An antibody Fv against a HalOD1 domain from Haloarcula

The target, a HalOD1 output domain-containing protein, or possibly one domain of it: MTTSSGGSEGFRVGAGESPGDAVLRCVAAEKGCEVLDLAPLQDTIDVHALDQLFEAPGVEALEFSYEGFDVSVEPDRIYLTEQQ

The starting antibody Fv, heavy and light variable domains: VH: DVQLQESGPSLVKPSQTLSLTCSVTGDSNPNNLRSWIRKFPGNRLEYMGFVFFLGYTLYNPSLKSRISITRDTSKNQYYLDLNSVTTEDTATYYCANNNFRYWGQGTLVTVSA VL: DIVLTQSPATLSVTPGNSVSLSCRASQSVSNKLHWYQQKSHESPRLLIKYASTLLSGIPSRFSGSGSGTDFTLSINSVETEDFGMYFCQQYKDESGTFGGGTKLEIK

The predicted pose of the binder on its target:
Amino acid sequence: MTTSSGGSEGFRVGAGESPGDAVLRCVAAEKGCEVLDLAPLQDTIDVHALDQLFEAPGVEALEFSYEGFDVSVEPDRIYLTEQQ
Amino acid sequence: DVQLQESGPSLVKPSQTLSLTCSVTGDSNPNNLRSWIRKFPGNRLEYMGFVFFLGYTLYNPSLKSRISITRDTSKNQYYLDLNSVTTEDTATYYCANNNFRYWGQGTLVTVSA
Amino acid sequence: DIVLTQSPATLSVTPGNSVSLSCRASQSVSNKLHWYQQKSHESPRLLIKYASTLLSGIPSRFSGSGSGTDFTLSINSVETEDFGMYFCQQYKDESGTFGGGTKLEIK
Repeated sequence: MTTSSGGSEGFRVGAGESPGDAVLRCVAAEKGCEVLDLAPLQDTIDVHALDQLFEAPGVEALEFSYEGFDVSVEPDRIYLTEQQ
Repeated sequence: DVQLQESGPSLVKPSQTLSLTCSVTGDSNPNNLRSWIRKFPGNRLEYMGFVFFLGYTLYNPSLKSRISITRDTSKNQYYLDLNSVTTEDTATYYCANNNFRYWGQGTLVTVSA
Repeated sequence: DIVLTQSPATLSVTPGNSVSLSCRASQSVSNKLHWYQQKSHESPRLLIKYASTLLSGIPSRFSGSGSGTDFTLSINSVETEDFGMYFCQQYKDESGTFGGGTKLEIK
């Protein structure tokens, strides 16, 4: 029903939540499904390595395609843009 | 247990390229972030850069015109090339893995005519 | 470049006492600050990430605080194994600047 991408502020990564888990949560919410209904995120990007990237000097964002969205991941925010 | 070991020449002449290898053992994820850091005489540390998943790199801007960090996942090795060295590049060079959680023992490289 | 200034340069302490080490950034680095220990003849060891998050396996007597430009590493009840150099590093930008270090030595 709603097609919210989190507006201009994106979706927040929760306290104690990894960026990978936040991507899963946000995409499932946007599709109106459960996380278990999604393709494994690990097939798209190495979720264990993703956290290392944001703890390295100067990294601002990582962008990739997942489940019909263009996903932009920042340390504390996720942006989803539905692909046409 | 993860172990890292730096190898390469201990003496390099000015204007040449300094080339080092980091060999990694015991690392179950070859996609872990791989970094180089150096320590100058006088205990000053300098972050140099990293190489990451699919070859993505990001370098300290002070070195950007001279540095290259690459990897060979089949050998579980990654490399530092620093071009056009001067005596000011004399330092102990460390490789580090998993976002600085595992460090090699360091290798002293002297740049001298 | 973001400059990190650590103070004091040397801190002498009797084991059992507590100490605080300062790291000041020339501009805000938010919470993007690591703390490291380096003992004589050893490689650096990451203690704290994100200014205050203690790494697994690091003794609980270590703690970090601060954000923006002013950061503190505290060691409650210093033990003999704690003597050595301590460095802060900002990772807000690509320079990944380290501070000049504080030497913690026995009084």

The site is a helical stretch of the target, from His48 to Glu55, with the loops on either side. It offers acidic side chains at Asp46 and Glu55, a polar Gln52, and a nonpolar surface formed by Ala49, Leu53, Ala56, Pro57 and Val59. At the start, the heavy chain covers the helix, the light chain meets Gly58, and both reach Glu55 and Pro57.

Residues are numbered sequentially along each chain, without an antibody numbering scheme. All the structures and binding effects here are inferred by computation, and none is measured. Each variant carries one replacement and is compared with the baseline, the best design up to that point.

We begin with light-chain aspartate 93 to glycine, which ranks about level with the baseline. This CDR-L3 residue hydrogen-bonds to the target's Gly58, backbone to backbone, and glycine can do that too. Elsewhere, light-chain Tyr50 gains a hydrogen bond to the target's Glu55, light-chain His34 loses its bond to that residue's backbone, and the heavy chain sits less closely against the target's Gln52. We keep the aspartate.

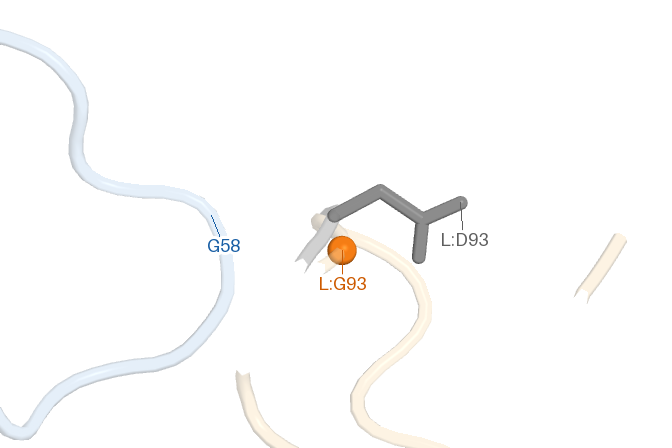
Light-chain aspartate 93 to glycine beside the target's Gly58, with the old side chain in gray, the new one in orange and target residues in blue. Each close-up shows one of several predicted models, with close polar atoms joined by dashes; only those that persist from model to model count as bonds in the text.

Heavy-chain arginine 101 to lysine is predicted to leave binding essentially unchanged. The arginine, in CDR-H3, forms a salt bridge with the target's Glu55, while the shorter lysine finds no lasting partner. Hydrogen bonds from heavy-chain Asn99 and light-chain His34 to the target's backbone also go, but light-chain Lys92 picks up a salt bridge with the target's Glu60, which may compensate. Arg101 stays.

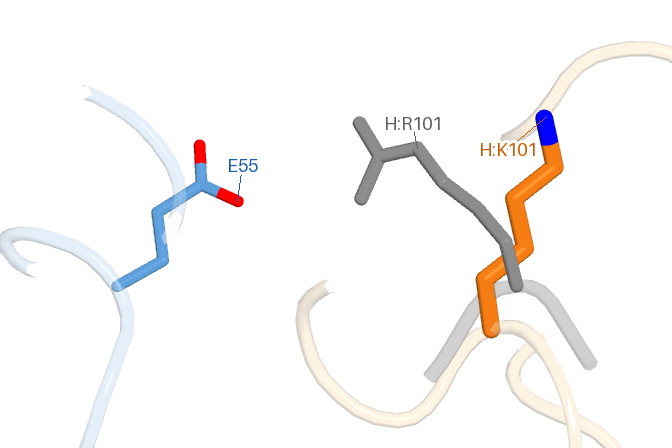
Heavy-chain arginine 101 to lysine, with the target's Glu55.

Next, heavy-chain phenylalanine 52 to arginine ranks far lower. The phenylalanine, in CDR-H2, lies against the target's Ala49 and Leu53. With arginine, the complex cannot be modelled reliably, so we have no new contacts to read. The likely trouble is that a charged group, costly to strip of water, replaces a ring on a nonpolar patch. We retain the phenylalanine.

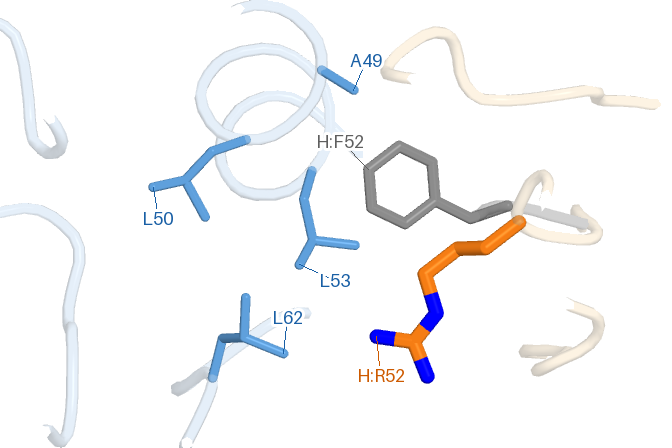
Heavy-chain phenylalanine 52 to arginine, superimposed on the baseline's pose, with the target's Ala49, Leu50, Leu53 and Leu62.

Light-chain lysine 32 to valine is predicted to diminish binding. This CDR-L1 lysine only brushes the target's Phe54 and Pro75, and valine makes no consistent contact. The visible losses are on the other chain, where heavy-chain Asn32 and Leu33 give up their hydrogen bonds to the target's Gln52. A positive charge may help position the antibody on this acidic protein, but the local contacts do not explain the result. The lysine remains.

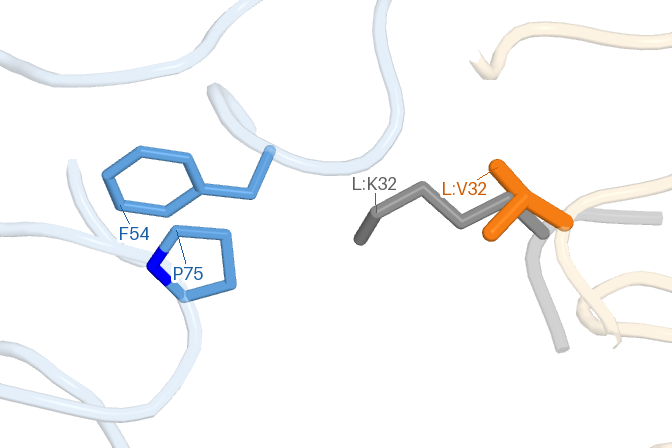
Light-chain lysine 32 to valine, near the target's Phe54 and Pro75.

Heavy-chain asparagine 99 to glycine is predicted to boost binding. The asparagine, in CDR-H3, rests against the target's Gln52 and Glu55, hydrogen-bonding to their backbones and to the Glu55 side chain. Glycine gives all that up and merely grazes Gln52, while its neighbor, heavy-chain Phe100, gains contact with the target's Ala56. Perhaps the extra room or backbone freedom lets the loop settle better. Hydrogen bonds at an interface replace bonds to water, so their net worth can be small. This variant becomes the baseline.

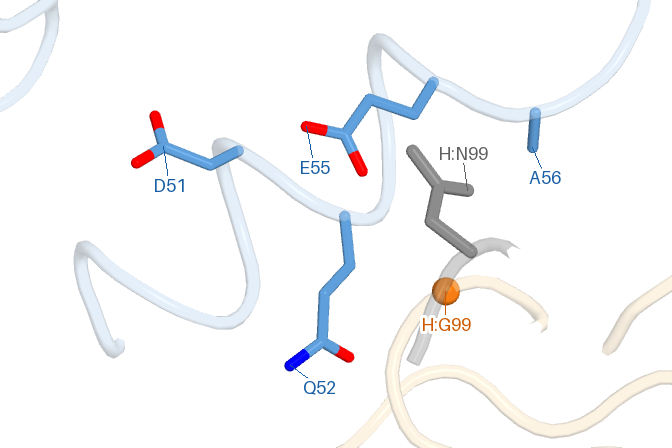
Heavy-chain asparagine 99 to glycine, with the target's Asp51, Gln52, Glu55 and Ala56.

With Gly99 in place, heavy-chain leucine 33 to serine ranks lower. The leucine, in CDR-H1, nestles against the target's Gln52, Leu53 and Ala56, and its backbone hydrogen-bonds to Gln52. Small, polar serine maintains none of this. Heavy-chain Asn32 also lets go of Gln52, and heavy-chain Phe53 leaves the target's Ala49, suggesting that the leucine helps seat its neighbors. The baseline stands.

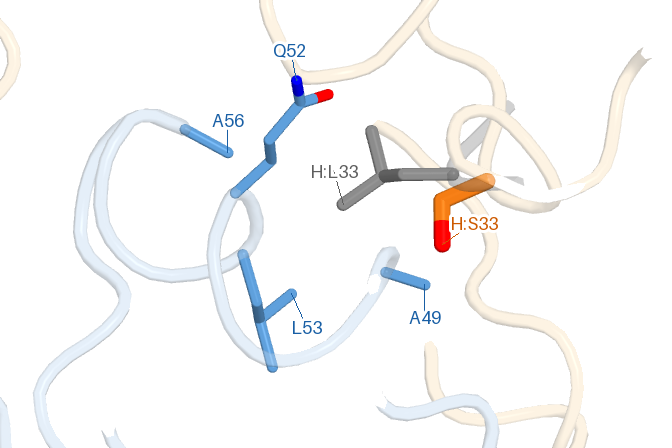
Heavy-chain leucine 33 to serine, with the target's Ala49, Gln52, Leu53 and Ala56.

Heavy-chain leucine 33 to phenylalanine is also predicted to diminish binding. The backbone bond to the target's Gln52 survives, but the ring lies only against Ala56, leaving Gln52 and Leu53. Heavy-chain Phe100 and light-chain Tyr91 lose their own contact with Ala56, and heavy-chain Asn32 fits less snugly against Gln52. The ring may crowd a shared space, and we stay with leucine.

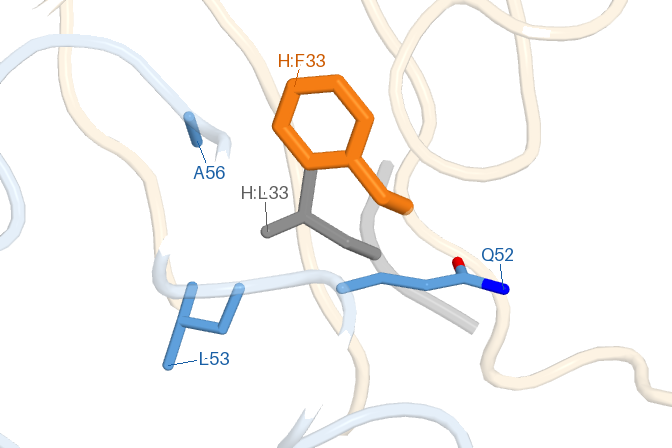
Heavy-chain leucine 33 to phenylalanine, with the target's Gln52, Leu53 and Ala56.

Heavy-chain leucine 33 to isoleucine ranks lower as well. Of the leucine's partners on the target, isoleucine keeps only Leu53. Heavy-chain Asn32 detaches from the target's Gln52, and heavy-chain Phe100 from Ala56. Isoleucine has the same volume as leucine but branches closer to the backbone, so the three replacements together suggest that shape matters here as well as nonpolar character. Leu33 is carried forward.

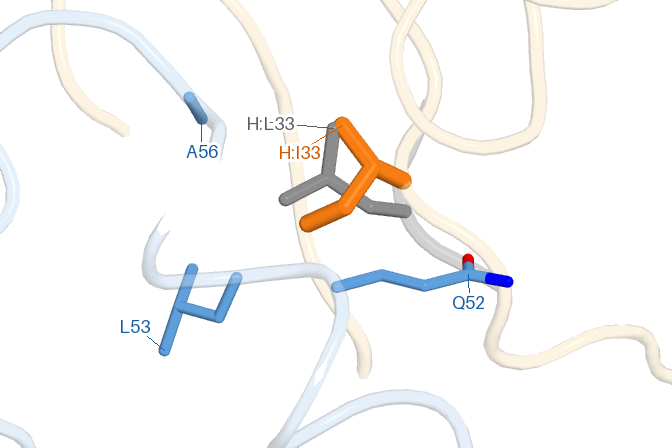
Heavy-chain leucine 33 to isoleucine, with the target's Gln52, Leu53 and Ala56.

One position back, heavy-chain asparagine 32 to aspartate makes little difference to the ranking. Both residues touch the target's Gln52 and hydrogen-bond to it. That is chemically reasonable, since they have nearly the same shape and either can accept a bond from a glutamine amide. The added charge brings no evident gain, and asparagine is kept.

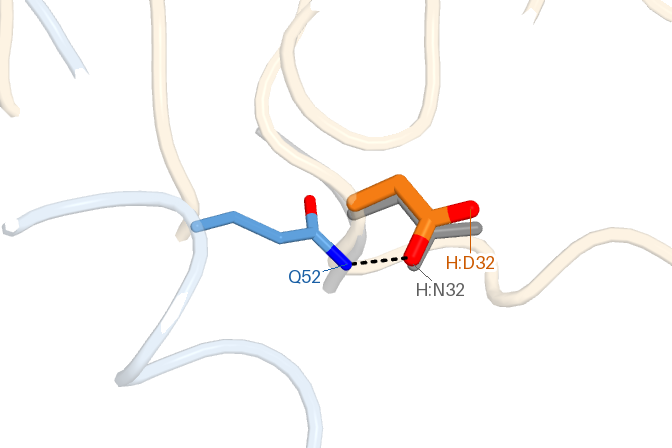
Heavy-chain asparagine 32 to aspartate, facing the target's Gln52.

Light-chain tyrosine 91 to tryptophan is predicted to diminish binding. In this CDR-L3 position, either ring lies against the target's Glu55, Ala56 and Pro57, and the backbone bonds to Gly58. The differences are across the interface: heavy-chain Gly99 gains a backbone bond to Glu55, while heavy-chain Asn32 and Leu33 lose their bonds to the target's Gln52. The larger ring may nudge the target away from CDR-H1. We set this variant aside.

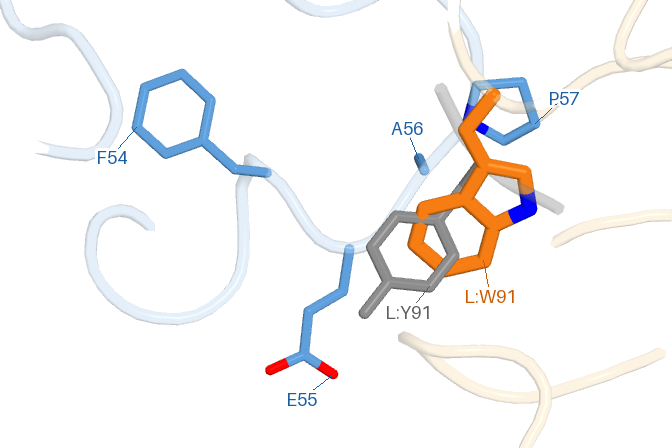
Light-chain tyrosine 91 to tryptophan, with the target's Phe54, Glu55, Ala56 and Pro57.

Light-chain glutamine 89 to glutamate ranks far below the baseline. The glutamine, at the base of CDR-L3, has only a glancing contact with the target's Pro57, and the variant yields no trustworthy model of the complex. This position usually lies near where the variable domains meet. A charge there could be poorly solvated, and proline offers nothing to balance it, though that explanation is conjecture. Gln89 stays.

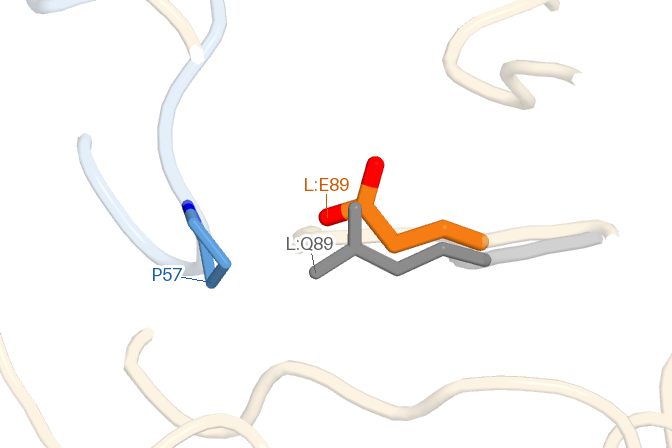
Light-chain glutamine 89 to glutamate, overlaid on the baseline's pose, with the target's Pro57.

For heavy-chain tyrosine 56 to isoleucine, predicted binding is about the same. In the current baseline, this CDR-H2 tyrosine leans on the target's Leu62 and hydrogen-bonds to the backbone of Glu63. Isoleucine cannot make that bond and only just reaches Leu62. Those contacts apparently contribute little, and the baseline is unchanged.

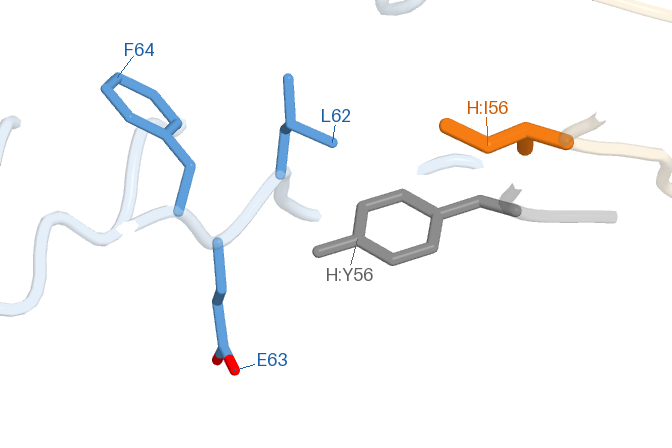
Heavy-chain tyrosine 56 to isoleucine, with the target's Leu62, Glu63 and Phe64.

Light-chain tyrosine 91 to leucine ranks higher. Leucine keeps the contact with the target's Pro57 and the backbone bond to Gly58, but no longer reaches Glu55 or Ala56. Heavy-chain Leu33 also comes away from Ala56. The contacts alone do not account for the gain, though a purely nonpolar side chain may suit the space beside the proline. Leu91 joins Gly99 in the new baseline.

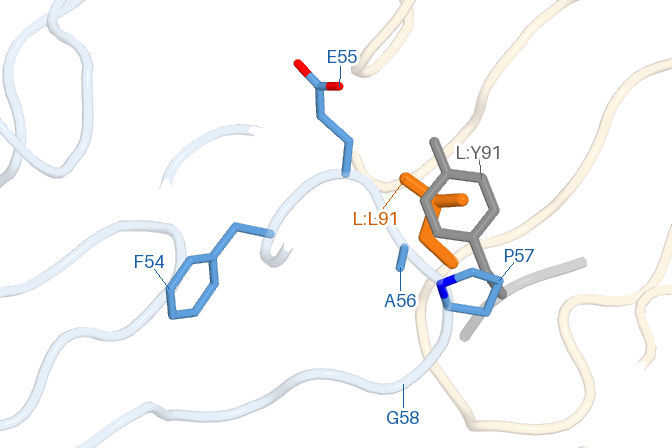
Light-chain tyrosine 91 to leucine, with the target's Phe54, Glu55, Ala56, Pro57 and Gly58.

On this background, heavy-chain asparagine 32 to aspartate is predicted to diminish binding sharply. As before, aspartate preserves the contact and hydrogen bond with the target's Gln52. Around it, heavy-chain Leu33 shifts from Gln52 to the target's Ala56, heavy-chain Phe100 leaves Ala56, and light-chain His34 loses its bond to the backbone of the target's Glu55. Heavy-chain Phe53 and Tyr56 gain contact with the target's Ile45 and Leu62, respectively. This reshuffling does not clearly explain so large a drop. The same replacement was neutral with tyrosine at light-chain 91, so its effect appears to depend on context. We keep asparagine.

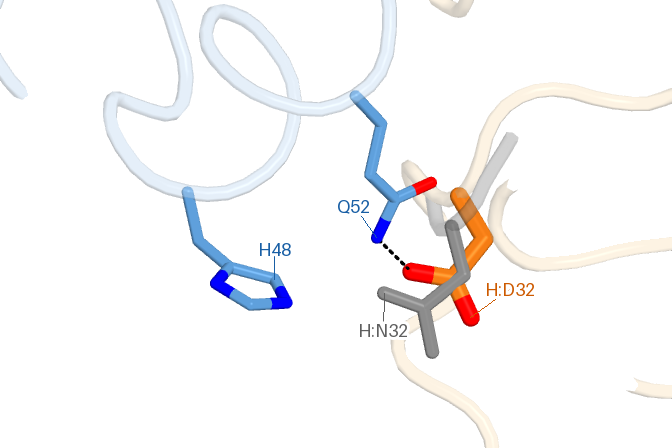
Heavy-chain asparagine 32 to aspartate, with the target's His48 and Gln52.

Revisiting light-chain aspartate 93 to glycine, we find that it now ranks far lower. Its backbone bond to the target's Gly58 again persists. Heavy-chain Phe53 gains the target's Ile45, but heavy-chain Phe100 loses Ala56, and light-chain His34 loses its bond to the Glu55 backbone. Glycine's flexibility may cost more now that heavy-chain 99 and light-chain 91 are smaller, although the contacts cannot establish that. Asp93 remains.

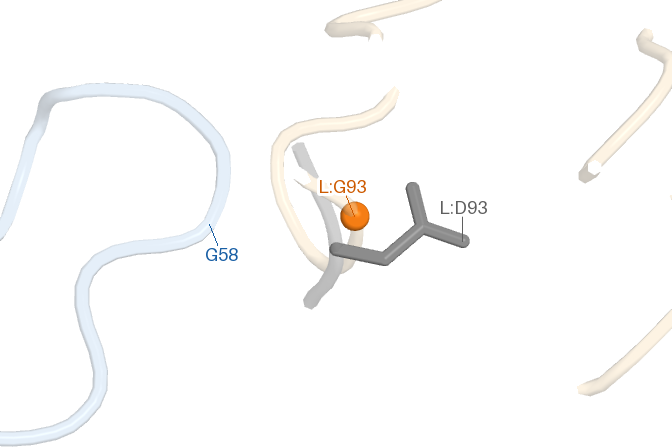
Light-chain aspartate 93 to glycine, beside the target's Gly58.

Heavy-chain phenylalanine 53 to tyrosine is predicted to boost binding. The CDR-H2 ring rests on the target's Asp46 and Ala49 in both designs, and tyrosine adds a hydrogen bond to the backbone of Asp46. The added hydroxyl is the likely source of the benefit, supplying a polar partner without sacrificing the ring's fit. This variant becomes the baseline.

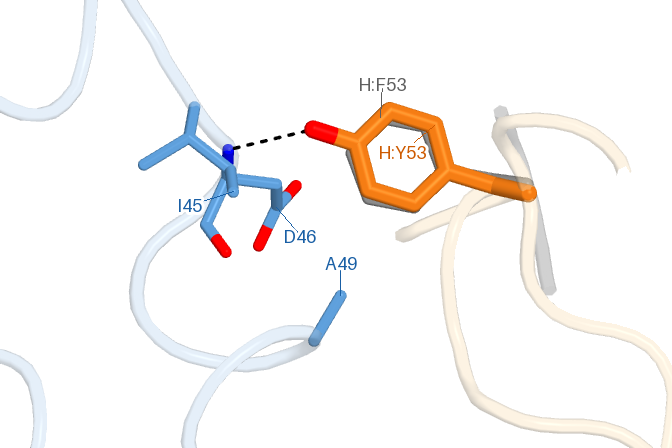
Heavy-chain phenylalanine 53 to tyrosine, with the target's Ile45, Asp46 and Ala49.

Light-chain leucine 91 to phenylalanine ranks about even with that baseline. The ring retains the contact with the target's Pro57 and the backbone bond to Gly58, and restores contact with Glu55 and Ala56, to no apparent advantage. A ring is therefore acceptable here. Leucine and phenylalanine both lack the polar group that tyrosine and tryptophan carry, and both are smaller, so either property might matter. Leucine stays.

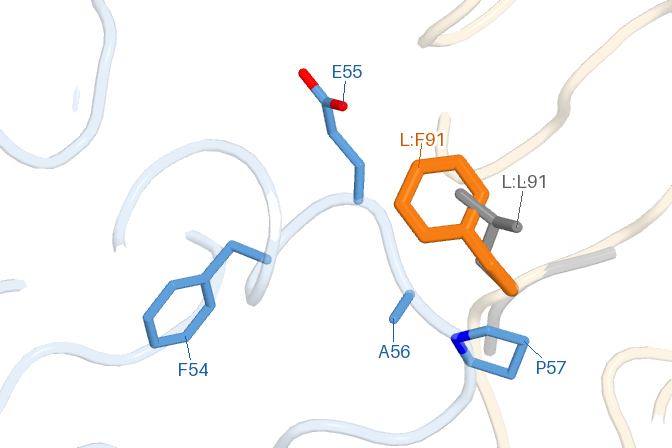
Light-chain leucine 91 to phenylalanine, with the target's Phe54, Glu55, Ala56 and Pro57.

The best design overall thus combines heavy-chain asparagine 99 to glycine, light-chain tyrosine 91 to leucine, and heavy-chain phenylalanine 53 to tyrosine. It ranks far higher than the starting antibody, and its interface is predicted with confidence.

Its sequence is: VH: DVQLQESGPSLVKPSQTLSLTCSVTGDSNPNNLRSWIRKFPGNRLEYMGFVFYLGYTLYNPSLKSRISITRDTSKNQYYLDLNSVTTEDTATYYCANNGFRYWGQGTLVTVSA VL: DIVLTQSPATLSVTPGNSVSLSCRASQSVSNKLHWYQQKSHESPRLLIKYASTLLSGIPSRFSGSGSGTDFTLSINSVETEDFGMYFCQQLKDESGTFGGGTKLEIK

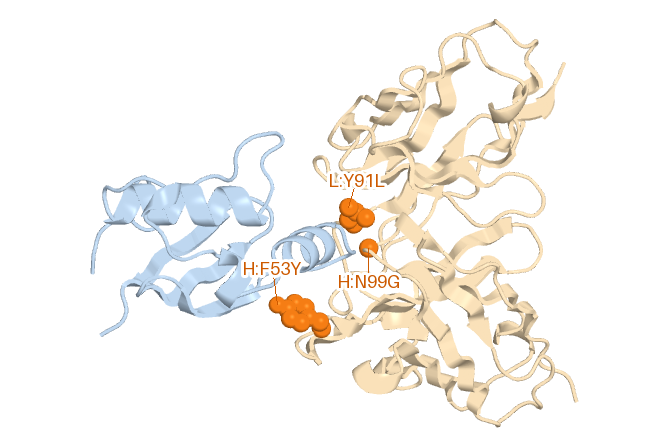
The whole final complex, with the target in pale blue, the antibody in pale orange and the side chains that differ from the start as orange spheres.

So what does this target want from a binder? The predictions favor well-fitted nonpolar side chains over its Ala49, Leu53, Ala56 and Pro57. That means leucine at heavy-chain 33, phenylalanine at heavy-chain 52, and leucine or phenylalanine at light-chain 91, whose backbone bonds to the target's Gly58. Heavy-chain Phe50 and Phe100 complete this cover in the model, though neither is varied. Beside Phe100, glycine is preferred to asparagine at heavy-chain 99.

Around that core, the predictions favor polar partners: heavy-chain Tyr53 for the backbone of the target's Asp46, and heavy-chain Asn32 with the Leu33 backbone for its Gln52, bonds that vanish in several lower-ranking variants. Light-chain Lys32 is worth keeping, and in the final model it forms a salt bridge with the target's Asp76. Light-chain Lys49 and heavy-chain Arg101 pair with the target's Glu55, although the arginine, like heavy-chain Tyr56, tolerates the replacement tried.

The predictions argue against arginine at heavy-chain 52, glutamate at light-chain 89, tryptophan at light-chain 91, and reshaping heavy-chain 33. In the improved design they also disfavor aspartate at heavy-chain 32 and glycine at light-chain 93, so a replacement that looks harmless on one background needs checking again on the next.